# Engineering an antibody Fv against an HTH hxlR-type protein

The target is an HTH hxlR-type domain-containing protein from Streptomycetaceae.

Target sequence (residues named without a prefix): MEVISGKWKVLVLWALRDQARRFGDLRRQVPGVSEKVLIQQLRELEADGIVLRETYDEAPLRVEYSLTEDGLALELALRPLGAWGRGRLPVQASDAS

Starting Fv (heavy chain H: and light chain L:, each numbered sequentially): VH: DVKLVESGGGLVKLGGSLKLSCAASGFDFRLSRLSWVRQTPEKRLELVAVILQQYDETYYPDTVKGRFTISRDNAQNTLYLQMSSLKSEDTALYYCARIVYIPGYGVWYWGQGTTLTVSS VL: DVVMTQTPLSLPVSLGDQASISCRSSQSLLDDYGDNKLHWYLQKPGQSPKLLIYKGSNRASGVPDRFSGSGSGTDFTLKISRVEAEDLGVYFCSQVLTPLVTFGGGTKLEIK

A model of the two together, with the target as the first chain:
Amino acid sequence: MEVISGKWKVLVLWALRDQARRFGDLRRQVPGVSEKVLIQQLRELEADGIVLRETYDEAPLRVEYSLTEDGLALELALRPLGAWGRGRLPVQASDAS
Amino acid sequence: DVKLVESGGGLVKLGGSLKLSCAASGFDFRLSRLSWVRQTPEKRLELVAVILQQYDETYYPDTVKGRFTISRDNAQNTLYLQMSSLKSEDTALYYCARIVYIPGYGVWYWGQGTTLTVSS
Amino acid sequence: DVVMTQTPLSLPVSLGDQASISCRSSQSLLDDYGDNKLHWYLQKPGQSPKLLIYKGSNRASGVPDRFSGSGSGTDFTLKISRVEAEDLGVYFCSQVLTPLVTFGGGTKLEIK
């Protein structure tokens, strides 16, 4: 549970739930996060074995973020909590659930 | 514990087709990264297909791209490798393998392998 | 595809000798966190490959300290300080920077 100590980490897990994403796309899927904060959150999630950062041999090189097996399991475990929060907090309508 | 059992290997003529299967148990199959790795008679190792843990995105090396297809059946916990247009260099021992990412590296779990021999 | 070149392909030794195996990558395997995305495996006869060294220099659990890895970027070395009979087999280096993992050609360590 230490690995989900911030709202940004939960939103990153949600954004990666069903596909890998490049940094720019991921940032668009996490409204309000600064580039600097997102980079730090991703590094922490990688260090915790939740997010995987991979390089694809293209020109230019493509770097994508995805969930590990543990990250997918964690996201599935967190889904009921997210659904509960969205349903009870009208201000969360900006989260586009 | 983790168990991976390959089957479907055999003797196939040049240009032929064959489908390999891998029965899996002991882990959450649908959330796993899975692959086929072959070992030639010269003992060279080559990953020939990988299917990622999300939306079944797949990757192949140029040596087999267009000829090999990896897929999985999450209901039956079975991984497949469909091979076509087989060449003599495809002769190898084919392993089913699972990759689990721990912080900083991946841990591989290997099956025992099934042998494909391509003859003229 | 990232090409891994491994030398020598055959390494005959006497028990107790030091052994050294070289691995070169067609591109740098050093990531922006300072980690080398290179691993070493040993495949003993009749077995699947087993991890020895990860990230260029870190011994996997249960691996004796006579095994050491060094190098960075494109050039890597595996050393065995005193070869024992249980060390015989085929050694592989592998890059894990990309999802299309590639392997060196292997080094057969055998008794001369």

All structures and binding outcomes here are computed predictions from modeled interfaces, not measurements.

## Mutant 1: H:Q54 to G, H:Y55 to K, L:Y33 to R

Swapping Q to G at position H:54, Y to K at H:55 and Y to R at L:33 is worth a look, because it greatly impairs predicted binding. In the starting design, our first incumbent, H:Q54 hydrogen-bonds to the backbone of target L16 and L67 and rests against L72. H:Y55 lies against D18 and Q19, and L:Y33 against R43. The mutant cannot be placed reliably, so repulsion between the new arginine and R43 is only a possible explanation.

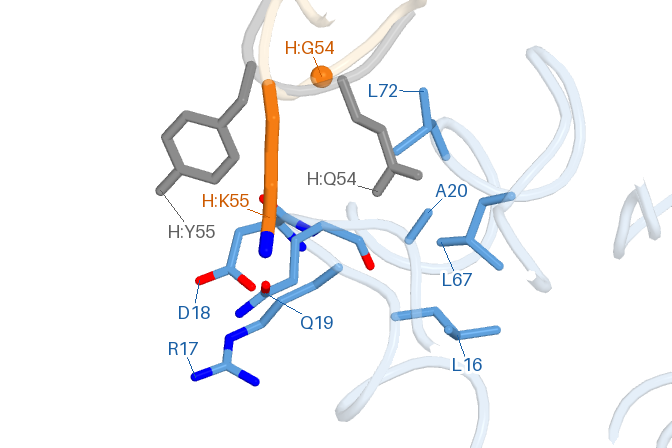
H:Q54 to G and H:Y55 to K on the incumbent's pose, with old side chains gray, new ones orange and target residues, including L16, Q19 and L67, blue. Here and below, any dashes link polar atoms that lie close in one sampled model; the text follows the consensus of the predictions, so the two can differ.

## Mutant 2: H:D28 to R

Here is the takeaway for D to R at position H:28: predicted binding holds about steady. The aspartate only grazes E69, while the longer arginine reaches A73. That contact brings no clear benefit, and the incumbent stays.

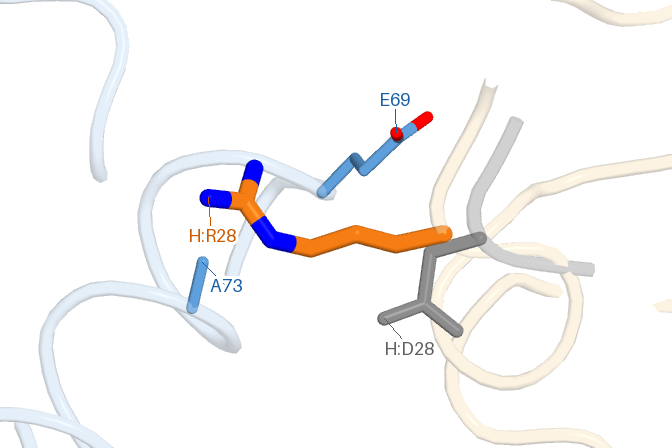
H:D28 to R beside target E69 and A73.

## Mutant 3: H:L31 to K, H:Y101 to F, L:Y33 to D

Introduced together, L to K at position H:31, Y to F at H:101 and Y to D at L:33 give a predicted affinity that is severely compromised. H:L31 normally sits on a nonpolar helical patch of L72, A73 and L76, while H:Y101 meets L52 and T68, and L:Y33 meets R43. A charged lysine plausibly suits that patch poorly, but no dependable pose emerges and the swaps cannot be judged separately.

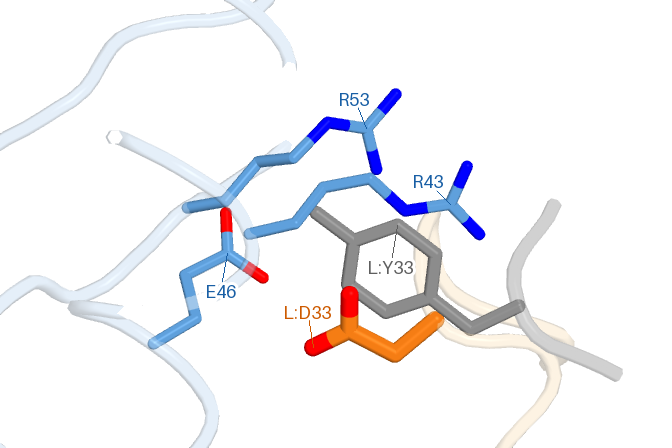
L:Y33 to D on the incumbent's pose, near target R43, E46 and R53.

## Mutant 4: H:L31 to V, H:S32 to G, L:D32 to G

The binder is modified through L to V at position H:31, S to G at H:32 and D to G at L:32, and its predicted affinity falls sharply. Valine has less reach than leucine, and the glycines remove the side chains that hydrogen-bond to E69 and form a salt bridge with R53. These losses may add up, although the mutant's placement is uncertain.

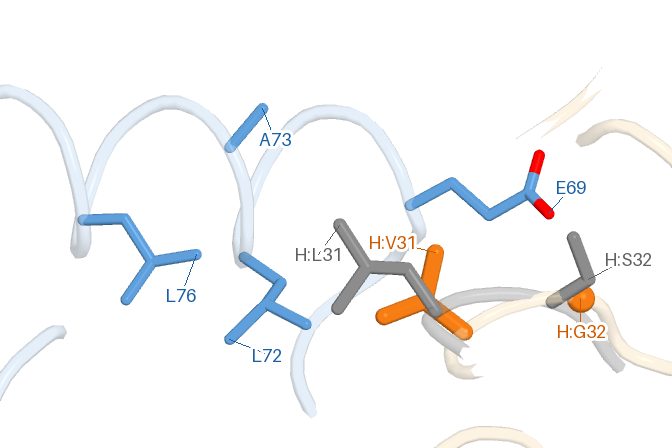
H:L31 to V and H:S32 to G with target E69, L72, A73 and L76.

## Mutant 5: H:R33 to K, H:Y59 to K, L:T98 to I

Swapping R to K at position H:33, Y to K at H:59 and T to I at L:98 deserves attention, because it impairs predicted binding. The original residues all face one target strand: H:R33 forms a salt bridge with E54, H:Y59 lies against Y56, and L:T98 touches T55. Lysine may be a poor substitute for arginine's forked tip or tyrosine's ring, but there is no reliable pose to check. The incumbent stays.

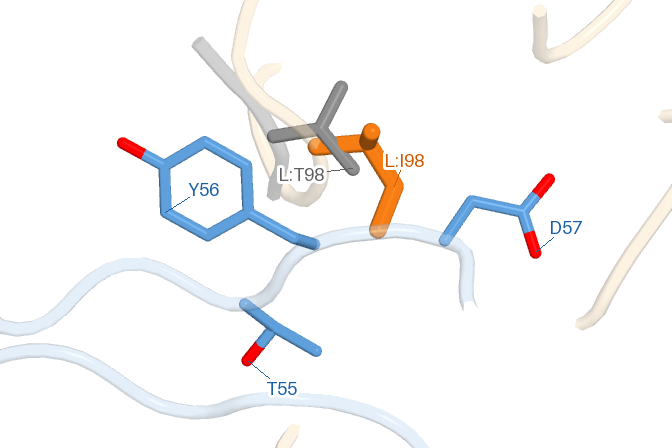
L:T98 to I beside target T55, Y56 and D57.

## Mutant 6: H:R30 to Y, H:L31 to D

The takeaway for R to Y at position H:30 and L to D at H:31 is that predicted binding deteriorates greatly. H:R30 only brushes L76, whereas H:L31 covers the nonpolar patch. The new contacts are unresolved, but the cost of pulling aspartate out of water onto that patch seems the likelier cause.

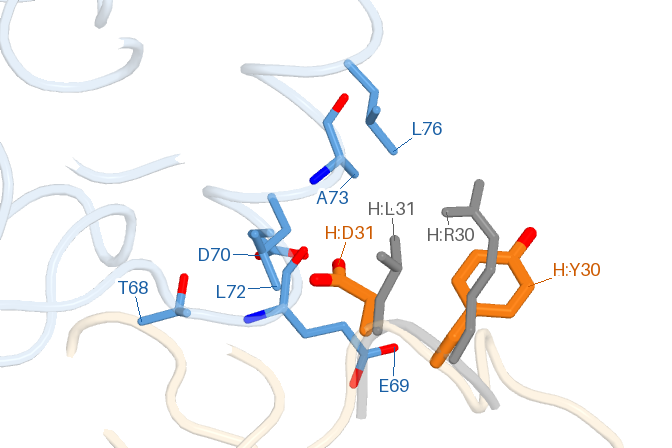
H:R30 to Y and H:L31 to D on the incumbent's pose, near target L72, A73 and L76.

## Mutant 7: H:S32 to T

Introduced into the binder, S to T at position H:32 gives a predicted affinity that is essentially conserved. Threonine retains a hydroxyl and the hydrogen bond to E69. Elsewhere, the backbone hydrogen bond from L:D1 to D57 disappears. The starting design remains the incumbent.

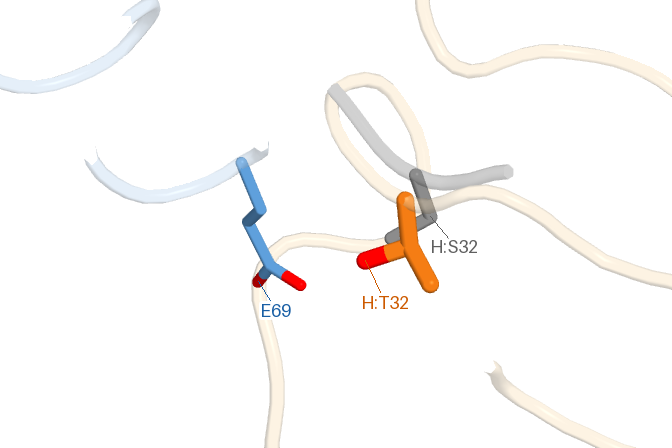
H:S32 to T beside target E69.

## Mutant 8: H:Y55 to D, H:Y101 to H

The binder is modified through Y to D at position H:55 and Y to H at H:101, and its predicted affinity rises sharply. Where H:Y55 leans on D18 and Q19, aspartate merely skims them and A20. Histidine keeps the contact with L52, though not with T68 in this model, and L:D1 again loses its bond to D57. These thinner contacts do not explain the gain, and neither swap can be credited alone. Both enter the new incumbent.

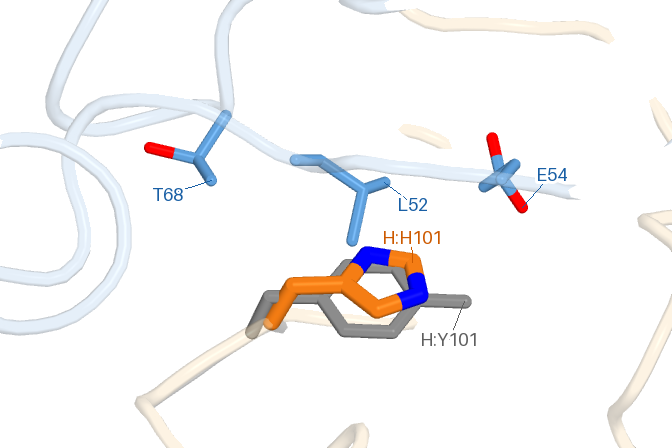
H:Y101 to H with target L52, E54 and T68.

## Mutant 9: H:E57 to R

Swapping E to R at position H:57 is worth a look, because it improves predicted binding. The glutamate has no stable partner in the incumbent, and in the starting design it lies near the like-charged E64. Arginine forms a salt bridge with E64 and both rests against and hydrogen-bonds to Y56. These gains apparently outweigh its closeness to the positive R62, and the swap is carried forward.

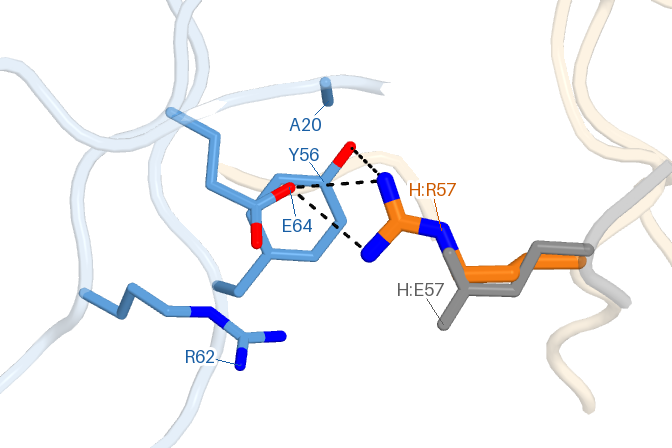
H:E57 to R among target Y56, R62 and E64.

## Mutant 10: H:Q54 to Y

Here is the takeaway for Q to Y at position H:54: predicted binding deteriorates. Tyrosine preserves the packing against D18, Q19 and L72 and the hydrogen bond to the L67 backbone, but loses the bond to L16. That loss, or the strain of fitting a rigid ring here, may be responsible. The incumbent keeps glutamine.

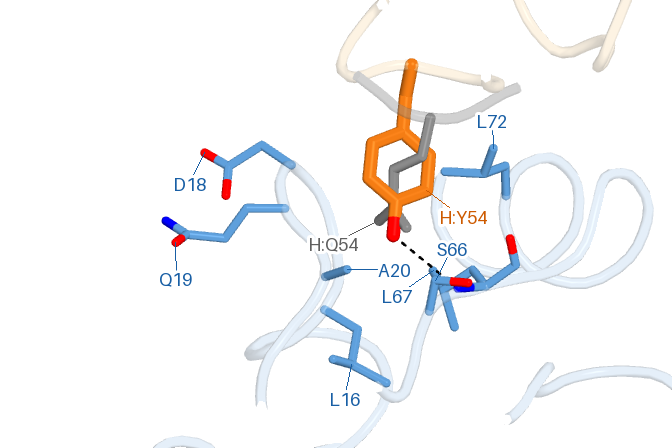
H:Q54 to Y near target L16, Q19, L67 and L72.

## Mutant 11: H:Q54 to G, H:V100 to Y, L:D31 to E

Introduced together, Q to G at position H:54, V to Y at H:100 and D to E at L:31 give a predicted affinity that is improved. Valine hardly reaches E69, whereas tyrosine lies against E69 and D70 and hydrogen-bonds to D70. L:E31 preserves the aspartate's salt bridge with R53. Glycine gives up the bonds to L16 and L67 and only grazes L72, while L:Y33 loses its packing against E46.

The new tyrosine is a plausible source of the gain, but no mutant isolates it. The glutamine's bonds are evidently dispensable in this combination. All three swaps join the incumbent.

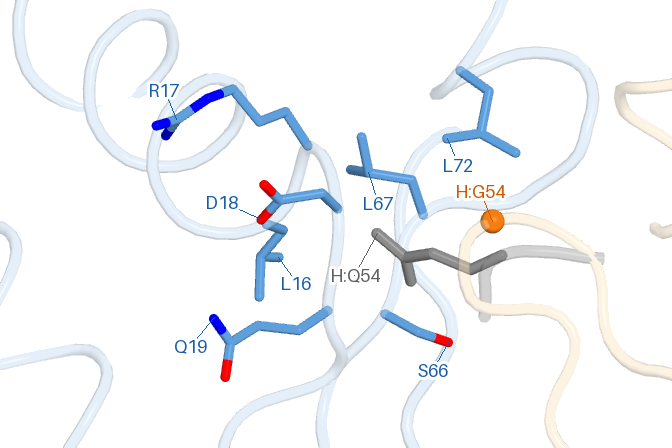
H:Q54 to G near target L16, Q19, L67 and L72.

## Mutant 12: H:F27 to P, H:L31 to R, L:L97 to A

The binder is modified through F to P at position H:27, L to R at H:31 and L to A at L:97, and its predicted affinity falls steeply. Proline loses a faint contact with E69. Arginine still meets L72 but leaves A73 and L76, and alanine keeps the backbone hydrogen bond with T55 without packing against it.

Other residues respond too. H:S32 and H:R98 lose their hydrogen bond and salt bridge to E69, which H:H101 now engages, and H:P103 leaves A47. This suggests an unfavorable shift of the heavy-chain loops, and the swaps are dropped.

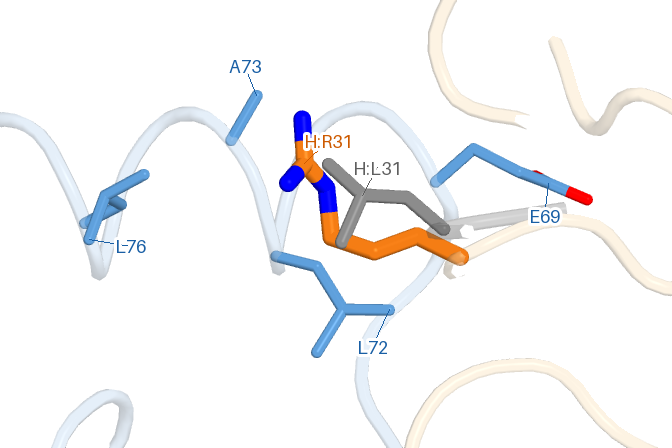
H:L31 to R with target E69, L72, A73 and L76.

## Mutant 13: H:R57 to E, L:Y33 to G

Swapping R to E at position H:57 and Y to G at L:33 merits a look, because it greatly impairs predicted binding. The first swap undoes the favorable change of mutant 9, removing the partner of E64. The second deletes a side chain that lies against R43 and R53 and hydrogen-bonds to E46. Both losses may contribute, though the mutant has no trustworthy pose.

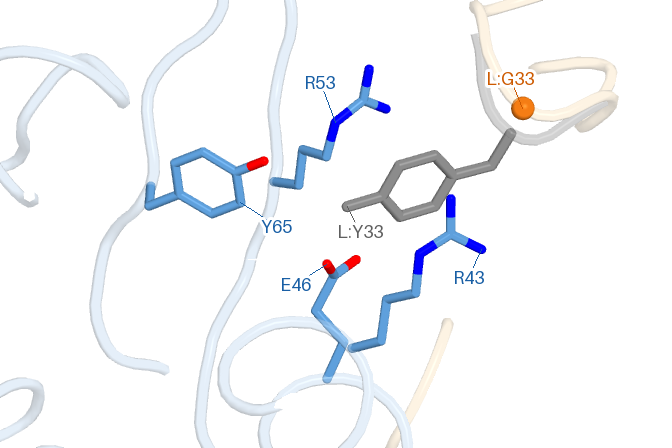
L:Y33 to G on the incumbent's pose, near target R43, E46 and R53.

## Mutant 14: H:F27 to K, L:K37 to E

The takeaway for F to K at position H:27 and K to E at L:37 is that predicted binding deteriorates severely. The original residues only brush E69 and R53, respectively, and their replacements make no lasting contact. Such small losses do not explain the result. Perhaps these residues support the binder's own loops.

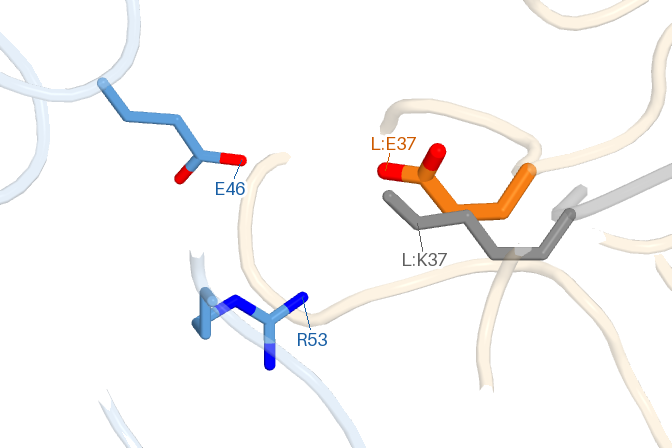
L:K37 to E near target E46 and R53.

## Mutant 15: H:R57 to W, H:H101 to T

Introduced together, R to W at position H:57 and H to T at H:101 give a predicted affinity that is badly compromised. Tryptophan cannot form the salt bridge with E64, and threonine may be too short to reach L52 and T68, both of which histidine touches in the incumbent. With no secure pose, this explanation remains an inference. The incumbent stays.

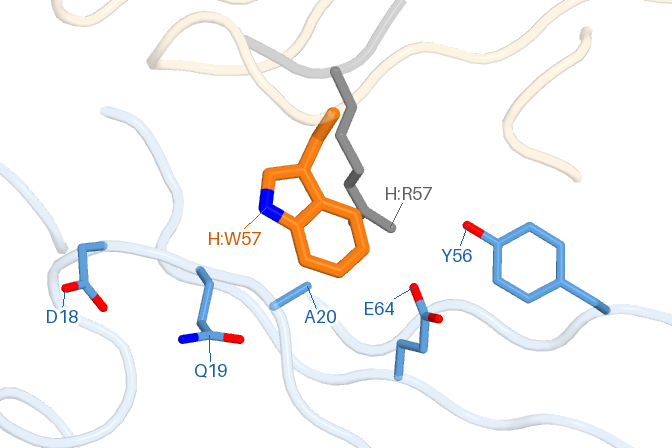
H:R57 to W near target Q19, Y56 and E64.

## The final design

The best design is mutant 11, which is predicted to bind far better than the start and has a confidently modeled interface. Its new residues are H:G54, H:D55, H:R57, H:Y100, H:H101 and L:E31.

Final sequence: VH: DVKLVESGGGLVKLGGSLKLSCAASGFDFRLSRLSWVRQTPEKRLELVAVILQGDDRTYYPDTVKGRFTISRDNAQNTLYLQMSSLKSEDTALYYCARIYHIPGYGVWYWGQGTTLTVSS VL: DVVMTQTPLSLPVSLGDQASISCRSSQSLLEDYGDNKLHWYLQKPGQSPKLLIYKGSNRASGVPDRFSGSGSGTDFTLKISRVEAEDLGVYFCSQVLTPLVTFGGGTKLEIK

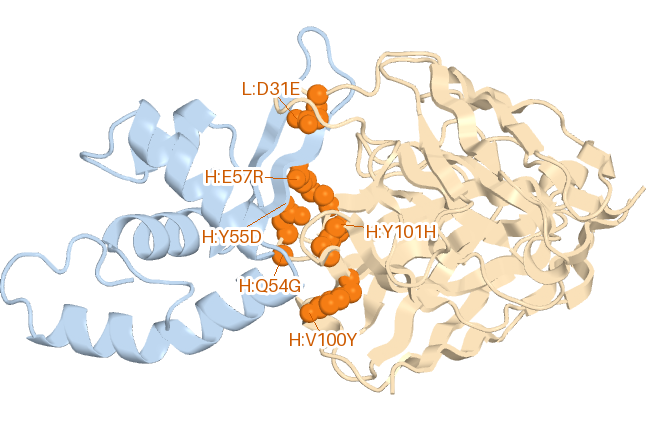
The final complex, with the target pale blue, the binder pale orange and side chains that differ from the start as orange spheres.

## What this target wants from a binder

Along the target helix spanning E69 to L76, the predictions favor a nonpolar leucine at H:31, a small hydroxyl side chain at H:32 and a positive H:R98 for E69, and a tyrosine at H:100 reaching D70. H:Q53 hydrogen-bonds to the nearby L67 backbone.

On the strands, they favor complementary charges: arginine at H:57 for E64, the only gain isolated by a single swap, arginine at H:33 for E54, and acids at L:31 and L:32 for R53. Rings at H:59, H:101 and L:33 and leucine at L:97 supply packing around these pairs. Small residues at H:54 and H:55 are favored in the combinations tried.

The predictions argue against tyrosine at H:54 and glutamate at H:57. Less certainly, because the evidence comes from combined swaps, they also discourage placing a charge at H:31 or removing the aromatic rings at H:27 and L:33.